Interviewer: This site mixes greasy side chains, acidic and basic groups, and exposed backbone, on helices and strands alike. How does a binder cover the nonpolar parts while giving the polar ones partners? The target is an antibiotic biosynthesis monooxygenase from an Anaerolineae bacterium, possibly just one domain of it.

The target sequence is: MIVIHVVVSIKPEYQAEFVSQEQKFMAAAQQMAGCRSFSLYKDVHQENTFAIYETWETSADFENYQQSDLFSQYRQSIGPMLMGEPTSNYYNAAPLTN

The starting nanobody is: QVQLQESGGGLVQAGGSLRLSCAASGRTISEYDVGWFRQAPGKEREFVAAVRAIGGRTYYADSVKGRFTISRDNAKNTVFLQMNSLKPEDTAVYYCAGRKASYFYGVPDKPEYWGKGTQVTVSS

Structure prediction before any mutation:
Amino acid sequence: MIVIHVVVSIKPEYQAEFVSQEQKFMAAAQQMAGCRSFSLYKDVHQENTFAIYETWETSADFENYQQSDLFSQYRQSIGPMLMGEPTSNYYNAAPLTN
Amino acid sequence: QVQLQESGGGLVQAGGSLRLSCAASGRTISEYDVGWFRQAPGKEREFVAAVRAIGGRTYYADSVKGRFTISRDNAKNTVFLQMNSLKPEDTAVYYCAGRKASYFYGVPDKPEYWGKGTQVTVSS
């Protein structure tokens, strides 16, 4: 299982728009092959900071998503809203419990 | 900071082969997307090939597909470009390029680190 943890800082003027666009994008991405979960979290201590959490069945499924037109449109939409480069973390993980 | 050093360039006849190496130091290459660009005299630098850190997927410019193979050897901290069926139009300085693995960006979009380049000359 591939775990993706991305921490983004969003320009103050785009906070509401970012959340709205992210929710629409997440709904579409969750329909892609191998997507197991796709979630947005807000840092309660940092006003501008969000975390994107994704899980994918395989690295090939995640790579196909990143090559998709959906991802290209997502990057173009979200890119102008970013305050600096996001922190991207990748894990190959297995559940410790069922 | 990752440092990149190319090697393996040289003079070869058309139809021949060369293998370029990009050795990394300072950081492990396993965390990096790595690729190759080339620049012929009087032309803009162009993308050749890349290999992702995550999953190891490879990408090629149309002009080199089927002739060039990029590979990663994390144990040697090195990325290779096997160049087969070389043509005179492949003559260029070849640059290794890298960036830390990123959700939104890869080597074709935003390379961050560059080697000094190695000359490849293909004679007819």

Designer: We follow that through mutations, each step compared with the incumbent, the best design so far. All structures and binding outcomes here are computed estimates, and none has been measured. Numbering runs sequentially along each chain, without an antibody scheme.

At the start, the binder's CDR3 sets Y103 between the target's strands and helices, with F104 beside it. The binder's R99 and D109 form salt bridges with target E85 and R75, while CDR2 lies along the helix carrying target E63 and Q67.

Interviewer: What does S102→R do in CDR3?

Designer: It is predicted to impair binding. The serine's backbone hydrogen-bonds to target Y90. Arginine gives that up and pairs with target E85, while the salt bridges from binder R99 and D109 disappear. The new ion pair seems only to displace an existing one.

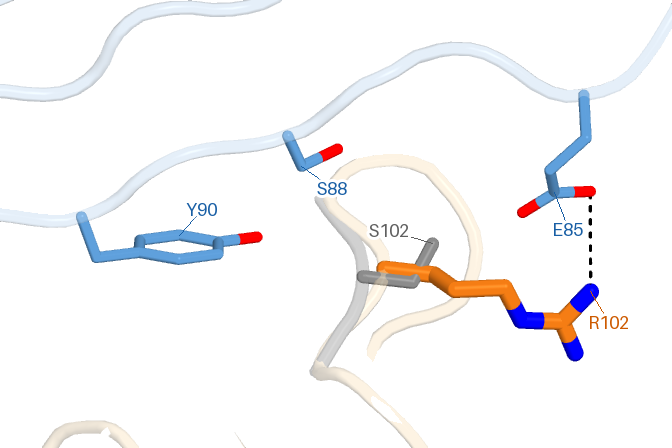
S102→R near target E85, S88 and Y90, with the old side chain gray, the new one orange and target residues blue. Only one of the repeated predictions is pictured each time, with dashes for its possible hydrogen bonds; the text counts only contacts that most of the models share.

Interviewer: And R57→F + F104→Y?

Designer: That scores far below the incumbent, and no reliable pose emerges. In CDR2, R57 hydrogen-bonds to target N64 and Q67, which phenylalanine's side chain cannot do. F104 occupies a largely nonpolar patch including target F71, Y74 and L82, where tyrosine adds a hydroxyl. Either mutation could be responsible.

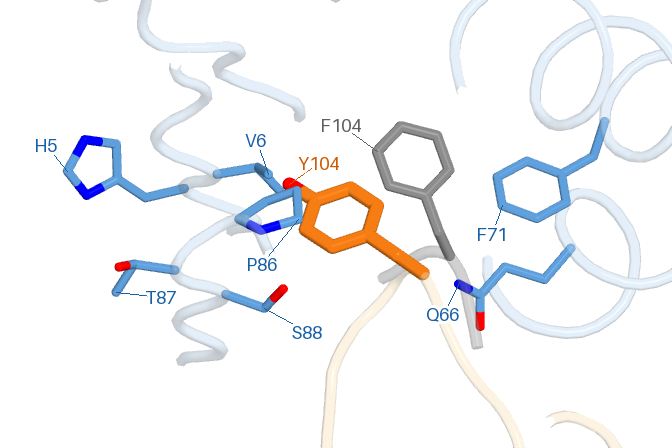
F104→Y overlaid on the earlier pose, near target V6, F71 and P86.

Interviewer: What about S102→L?

Designer: Leucine is inferior by the score. It rests against target E85, but the backbone bond to target Y90 goes, as does binder R99's salt bridge. Arginine has the same costs, which suggests that bulk fits poorly here, charged or not.

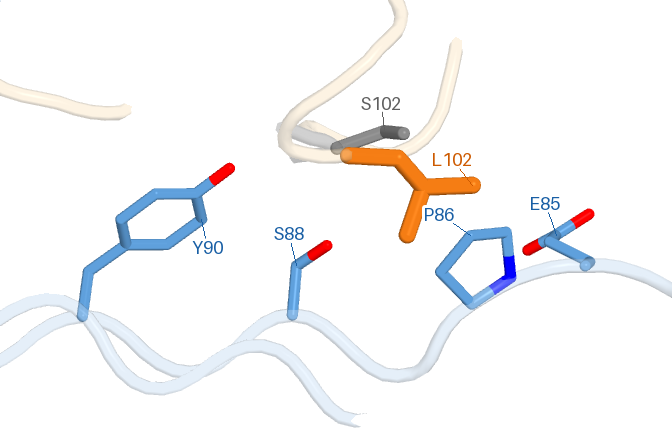
S102→L beside target E85, P86, S88 and Y90.

Interviewer: How does R57→K + Y103→W + V107→I fare?

Designer: It is predicted to diminish binding. Lysine still lies against target E63 and Q67 but lacks arginine's hydrogen bonds. Tryptophan keeps the bond to target E54 and reaches I52 and P86, while losing I4 and Y65. Binder position 107 has no lasting contact either way. The individual effects cannot be separated.

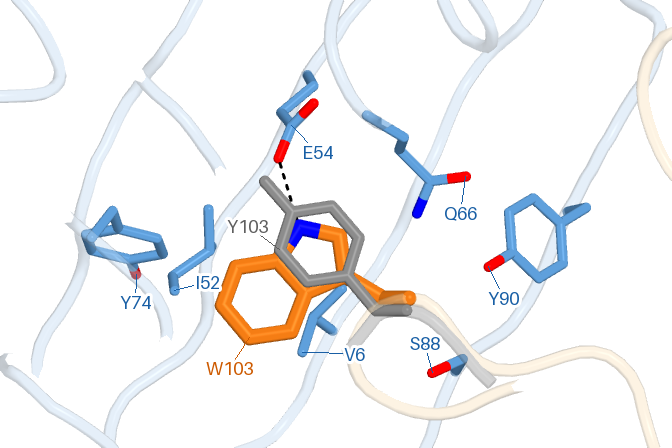
Y103→W among target V6, I52, E54 and Y74.

Interviewer: Take I54→D + S102→F.

Designer: The pair is predicted to impair binding severely, leaving the pose uncertain. The binder's I54 sits against target F62 and Y90, aromatic neighbours that offer a carboxylate little compensation for shedding water. Phenylalanine also brings bulk to position 102 again. Both are plausible causes.

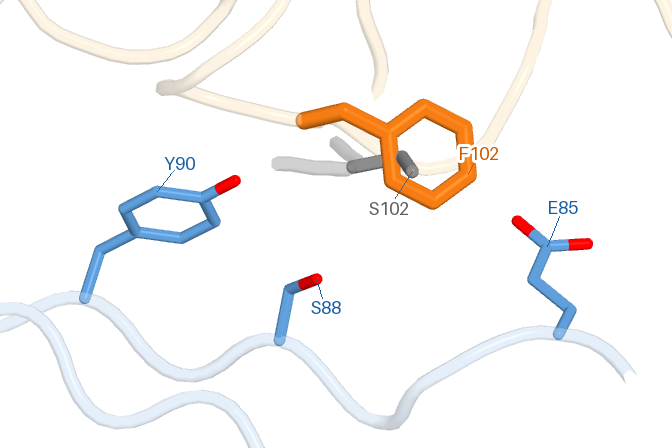
S102→F overlaid on the earlier pose, near target E85, S88 and Y90.

Interviewer: What happens with A101→M + G106→R?

Designer: This is predicted to boost binding and becomes the incumbent. Methionine keeps alanine's contact with target Y90. Where glycine had no stable contact, arginine hydrogen-bonds to the backbone of target Q66, Q67 and S68 and lies against F71 and R75, despite R75's like charge. Binder R52 also gains a salt bridge to target E63. Arginine's donors suit exposed carbonyls, but the credit belongs to the pair.

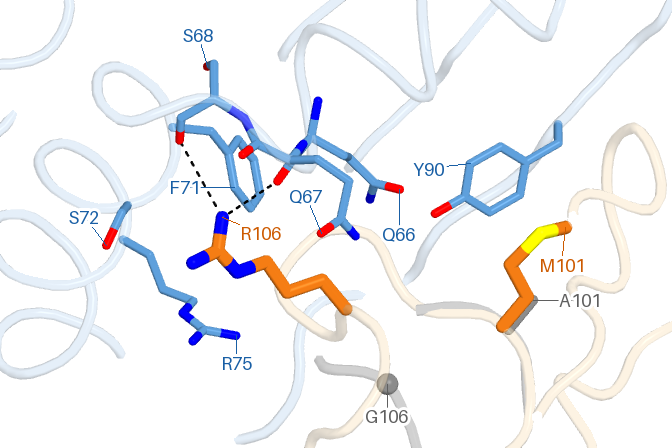
A101→M + G106→R with target Q66, Q67, S68, R75 and Y90.

Interviewer: With those in place, what about F104→S?

Designer: It scores far lower, with no dependable pose. The phenyl ring was resting against target Y74, R75, L82 and P86. Serine is too small and polar to cover that surface, so lost nonpolar contact is the likely cause.

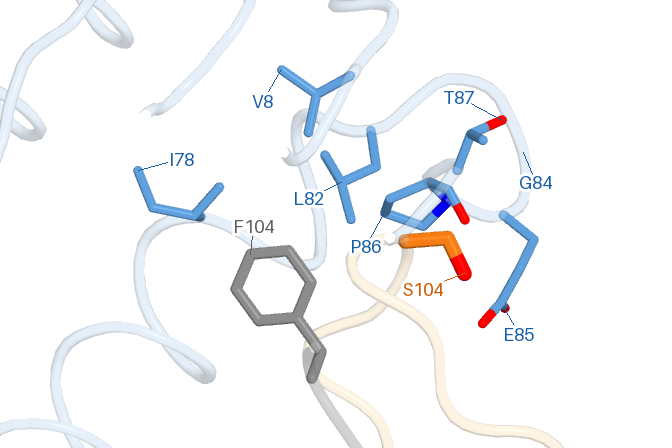
F104→S overlaid on the earlier pose, near target I78, L82 and P86.

Interviewer: And Y103→W + F104→Y?

Designer: That scores about level, so the incumbent stays. W103 trades contacts with target I4, Y65 and F71 for I52 and P86, keeping the hydrogen bond to E54 and its own backbone bonds. Y104 retains target R75, L82 and P86 but loses Y74 and the backbone bond to R75. Gains and losses appear to cancel.

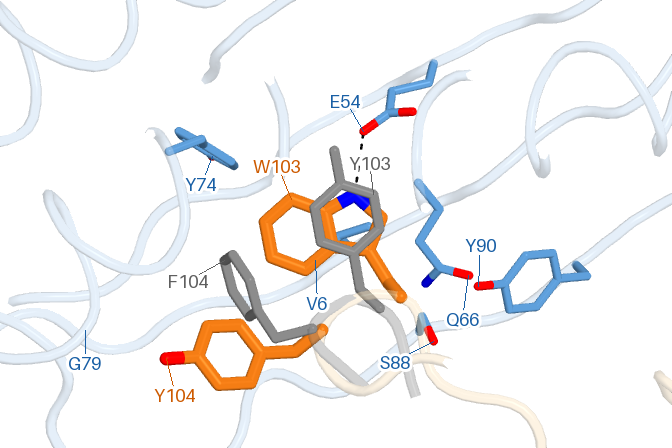
Y103→W + F104→Y among target V6, E54, Y74 and Y90.

Interviewer: In CDR2, how does R52→Y + I54→F + Y59→K do?

Designer: It is inferior by the score. The binder's F54 spreads over target S59, F62, E63 and Y90. However, Y52 only grazes the helix, losing arginine's salt bridge to target E63 and hydrogen bond to Q66, and K59 loses tyrosine's hold on target E63 and Q67. Extra ring contact may not repay those polar losses.

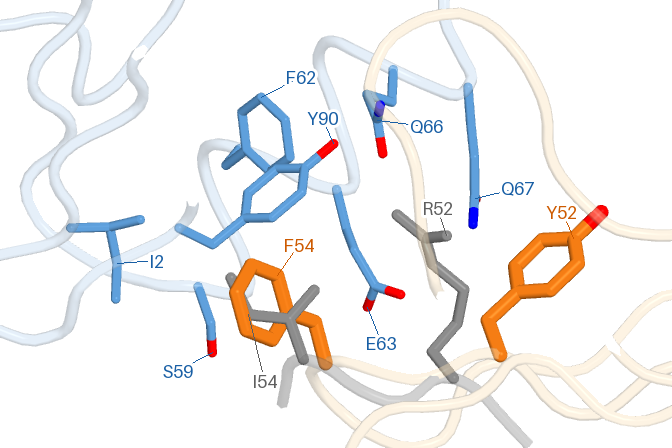
R52→Y + I54→F near target F62, E63, Q66 and Y90.

Interviewer: What does F104→Y do alone?

Designer: It scores below the incumbent. Tyrosine gains a hydrogen bond to target Y74 and contact with I78, but no longer packs against R75. Binder R106 also loses its bonds to the backbone of target Q66 and S68. Accommodating the hydroxyl may shift the loop, so an added hydrogen bond need not be a net gain.

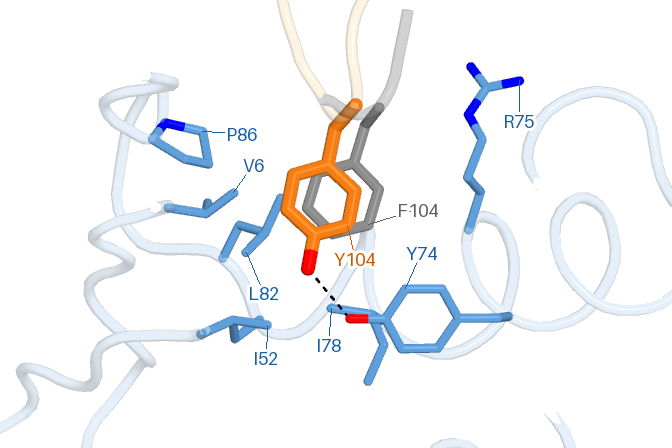
F104→Y among target Y74, R75, I78 and L82.

Interviewer: Consider R99→K + Y105→F + D109→L.

Designer: Predicted binding is greatly diminished. K99 preserves the salt bridge to target E85, and binder position 105 only brushes the target with either ring. Leucine at 109 abolishes the salt bridge to target R75. That is the clearest loss, though it is not tested alone.

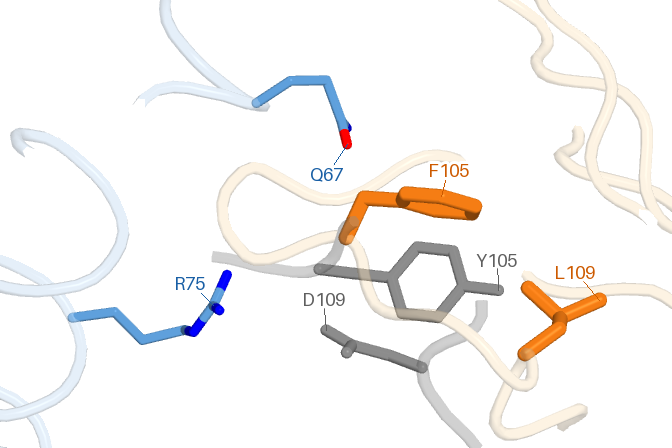
Y105→F + D109→L near target Q67 and R75.

Interviewer: What about Y103→W + F104→Y + D109→E?

Designer: This is superior by the score, and all three mutations carry forward. W103 again reaches target I52 and P86, while Y104 packs against target R75, L82 and P86 and keeps the backbone bond to R75. E109 maintains the salt bridge to that arginine. The aromatic pair alone scores level, so glutamate makes the difference in this setting, perhaps because its longer reach suits the reshaped loop.

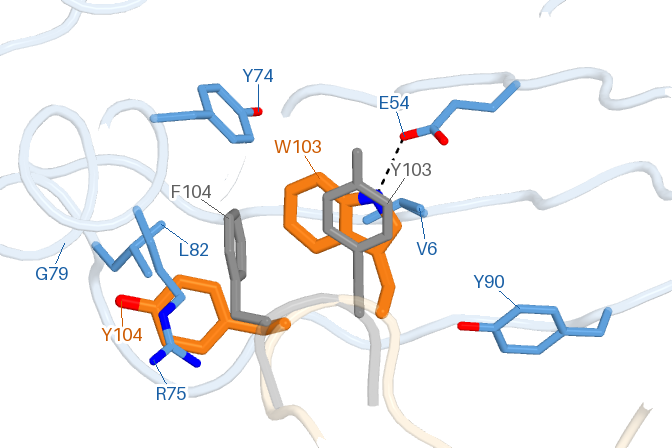
Y103→W + F104→Y with target V6, E54, Y74, R75 and L82.

Interviewer: And P108→R on that background?

Designer: It is predicted to improve binding and joins the incumbent. Neither residue makes lasting contact with the target. Nearby, binder R106 regains its bond to the backbone of target S68 and loses contact with F71. Removing proline may relax the loop, but the contacts do not really explain the gain.

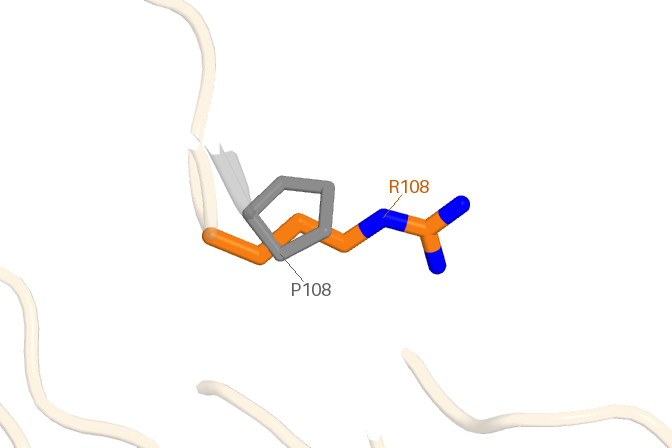
P108→R, with no target residue close enough to be drawn.

Interviewer: How does the binder take Y59→L?

Designer: It scores far below the incumbent. Tyrosine hydrogen-bonds to target E63 and lies against E63 and Q67, whereas leucine holds neither. Binder M101 and W103 also lose contact with target F62. The ring's reach and hydroxyl probably help seat the whole nanobody against this helix.

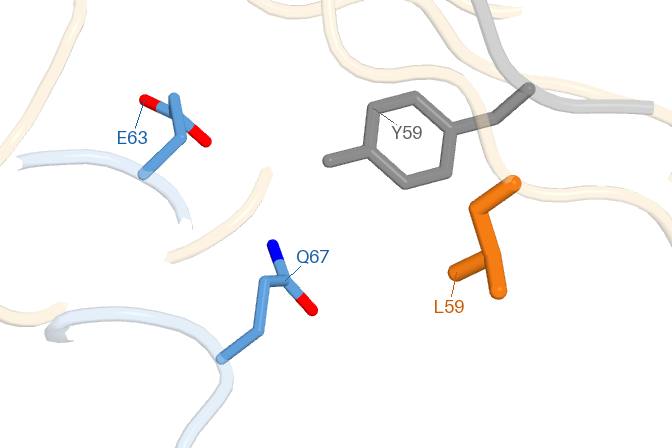
Y59→L beside target E63 and Q67.

Interviewer: And R57→N?

Designer: That is predicted to diminish binding. Arginine lies along target E63 and hydrogen-bonds to N64, while the shorter, neutral asparagine just skims target A60 and E63. Binder Y59 also loses contact with target Q67. Polarity alone seems insufficient without arginine's length or charge.

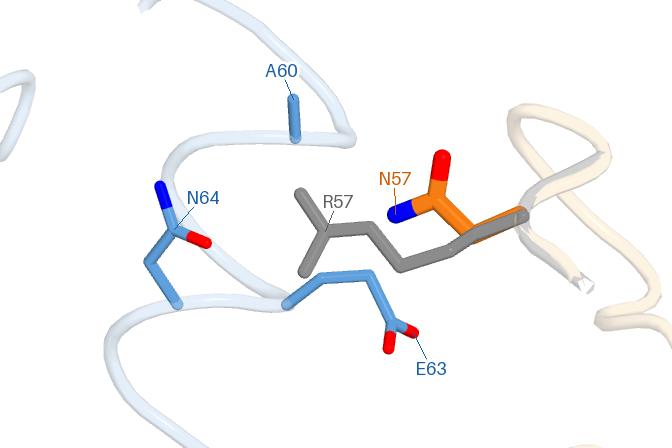
R57→N near target A60, E63 and N64.

Interviewer: What of R57→F + M101→A?

Designer: It is far inferior by the score, and no trustworthy pose is found. Phenylalanine cannot replace the hydrogen bond to target N64, and alanine shortens a side chain that now touches target F62 and Y90. Both designs containing F57 fare very poorly, which casts suspicion on it, but each carries another mutation.

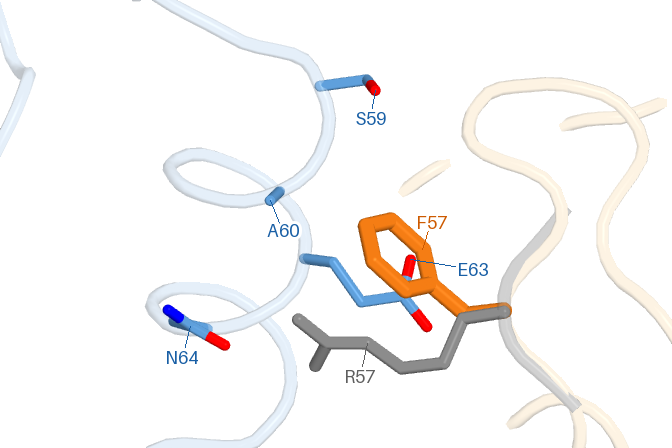
R57→F overlaid on the earlier pose, near target A60, E63 and N64.

Interviewer: How about W103→L + Y104→Q?

Designer: This is predicted to impair binding sharply, with the placement left unresolved. Leucine is smaller than tryptophan and has no side-chain donor for target E54. Glutamine brings a polar amide to where a ring covered target L82 and P86. Losing both rings plausibly leaves the centre of the site underfilled.

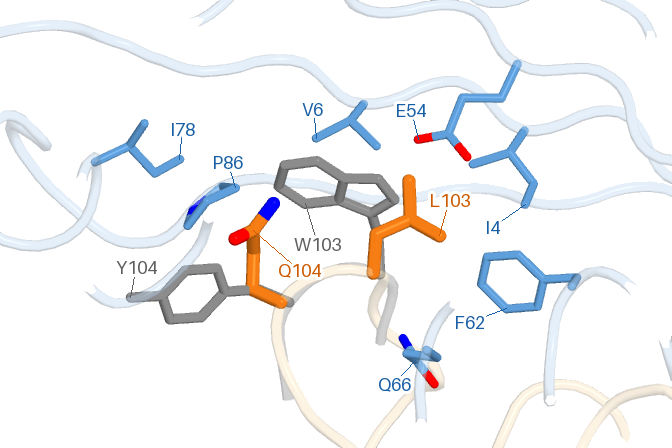
W103→L + Y104→Q near target V6, E54, F62 and P86.

Interviewer: And Y104→S + R106→L + E109→F?

Designer: It scores far lower and yields no convincing pose. The mutations remove the ring against target L82 and P86, the donors to target S72 and the Q66 and S68 backbone, and the acid paired with target R75. Serine at 104 was already very costly alone, so this says little about the other two.

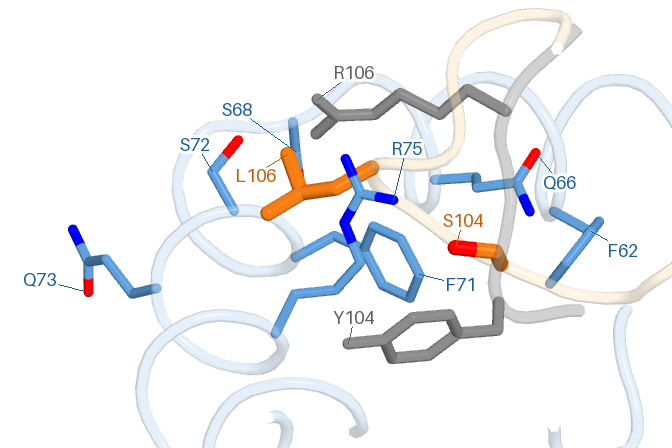
Y104→S + R106→L overlaid on the earlier pose, near target Q66, S68, S72 and R75.

Interviewer: What does W103→Y do here?

Designer: The reversal is inferior by the score. Tyrosine bonds to target E54 and Y65 but gives up I52 and P86. Binder S102 loses its backbone bonds to target Q66 and Y90, and Y104 shifts its packing from target R75 to V8 and Y74. In this background, tryptophan seems to position its neighbours better.

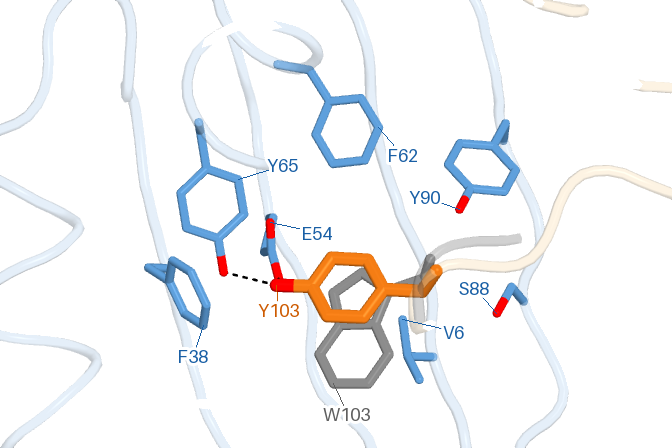
W103→Y among target V6, E54, F62 and Y65.

Interviewer: Which design comes out best overall?

Designer: The one carrying A101→M + Y103→W + F104→Y + G106→R + P108→R + D109→E, all in CDR3. It scores far above the start, and its interface is predicted with confidence.

Its sequence is: QVQLQESGGGLVQAGGSLRLSCAASGRTISEYDVGWFRQAPGKEREFVAAVRAIGGRTYYADSVKGRFTISRDNAKNTVFLQMNSLKPEDTAVYYCAGRKMSWYYRVREKPEYWGKGTQVTVSS

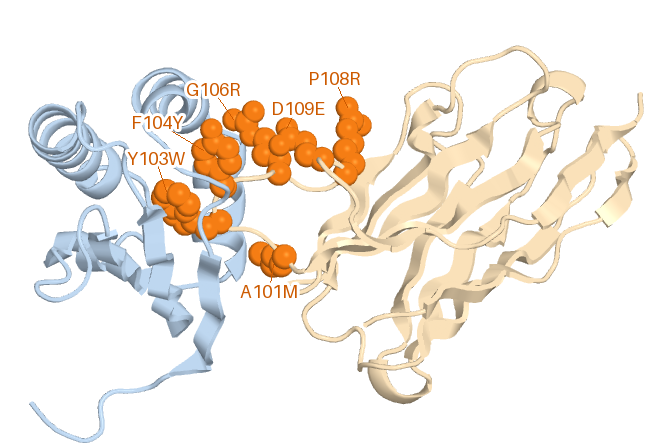
The whole final complex, with the target pale blue, the binder pale orange and side chains that differ from the start as orange spheres.

Interviewer: So what does this target want from a binder?

Designer: The predictions favor two aromatic rings at the centre. Binder position 103 fills the space by target V6, F62 and Y74 and donates a hydrogen bond to E54, with tryptophan preferred in the final setting. Position 104 covers target L82 and P86, though tyrosine there scores below phenylalanine unless other mutations accompany it.

Around them, the favored binder has a small serine at 102, methionine at 101 against target Y90, and arginine at 106 facing exposed backbone, the last two having arrived together. An acid at 109 meets target R75, and a base at 99 meets target E85. Arginine is preferred to proline at 108, for unclear reasons. In CDR2, R52, R57 and Y59 supply long, hydrogen-bonding side chains for the helix around target E63, while I54 rests on target Y90.

The predictions argue against bulk at 102, a small polar residue at 104, and shorter side chains at 57 or 59. Less certainly, since the evidence comes from combined mutations, they disfavor a charge at binder position 54 and nonpolar replacements at 57 or 109.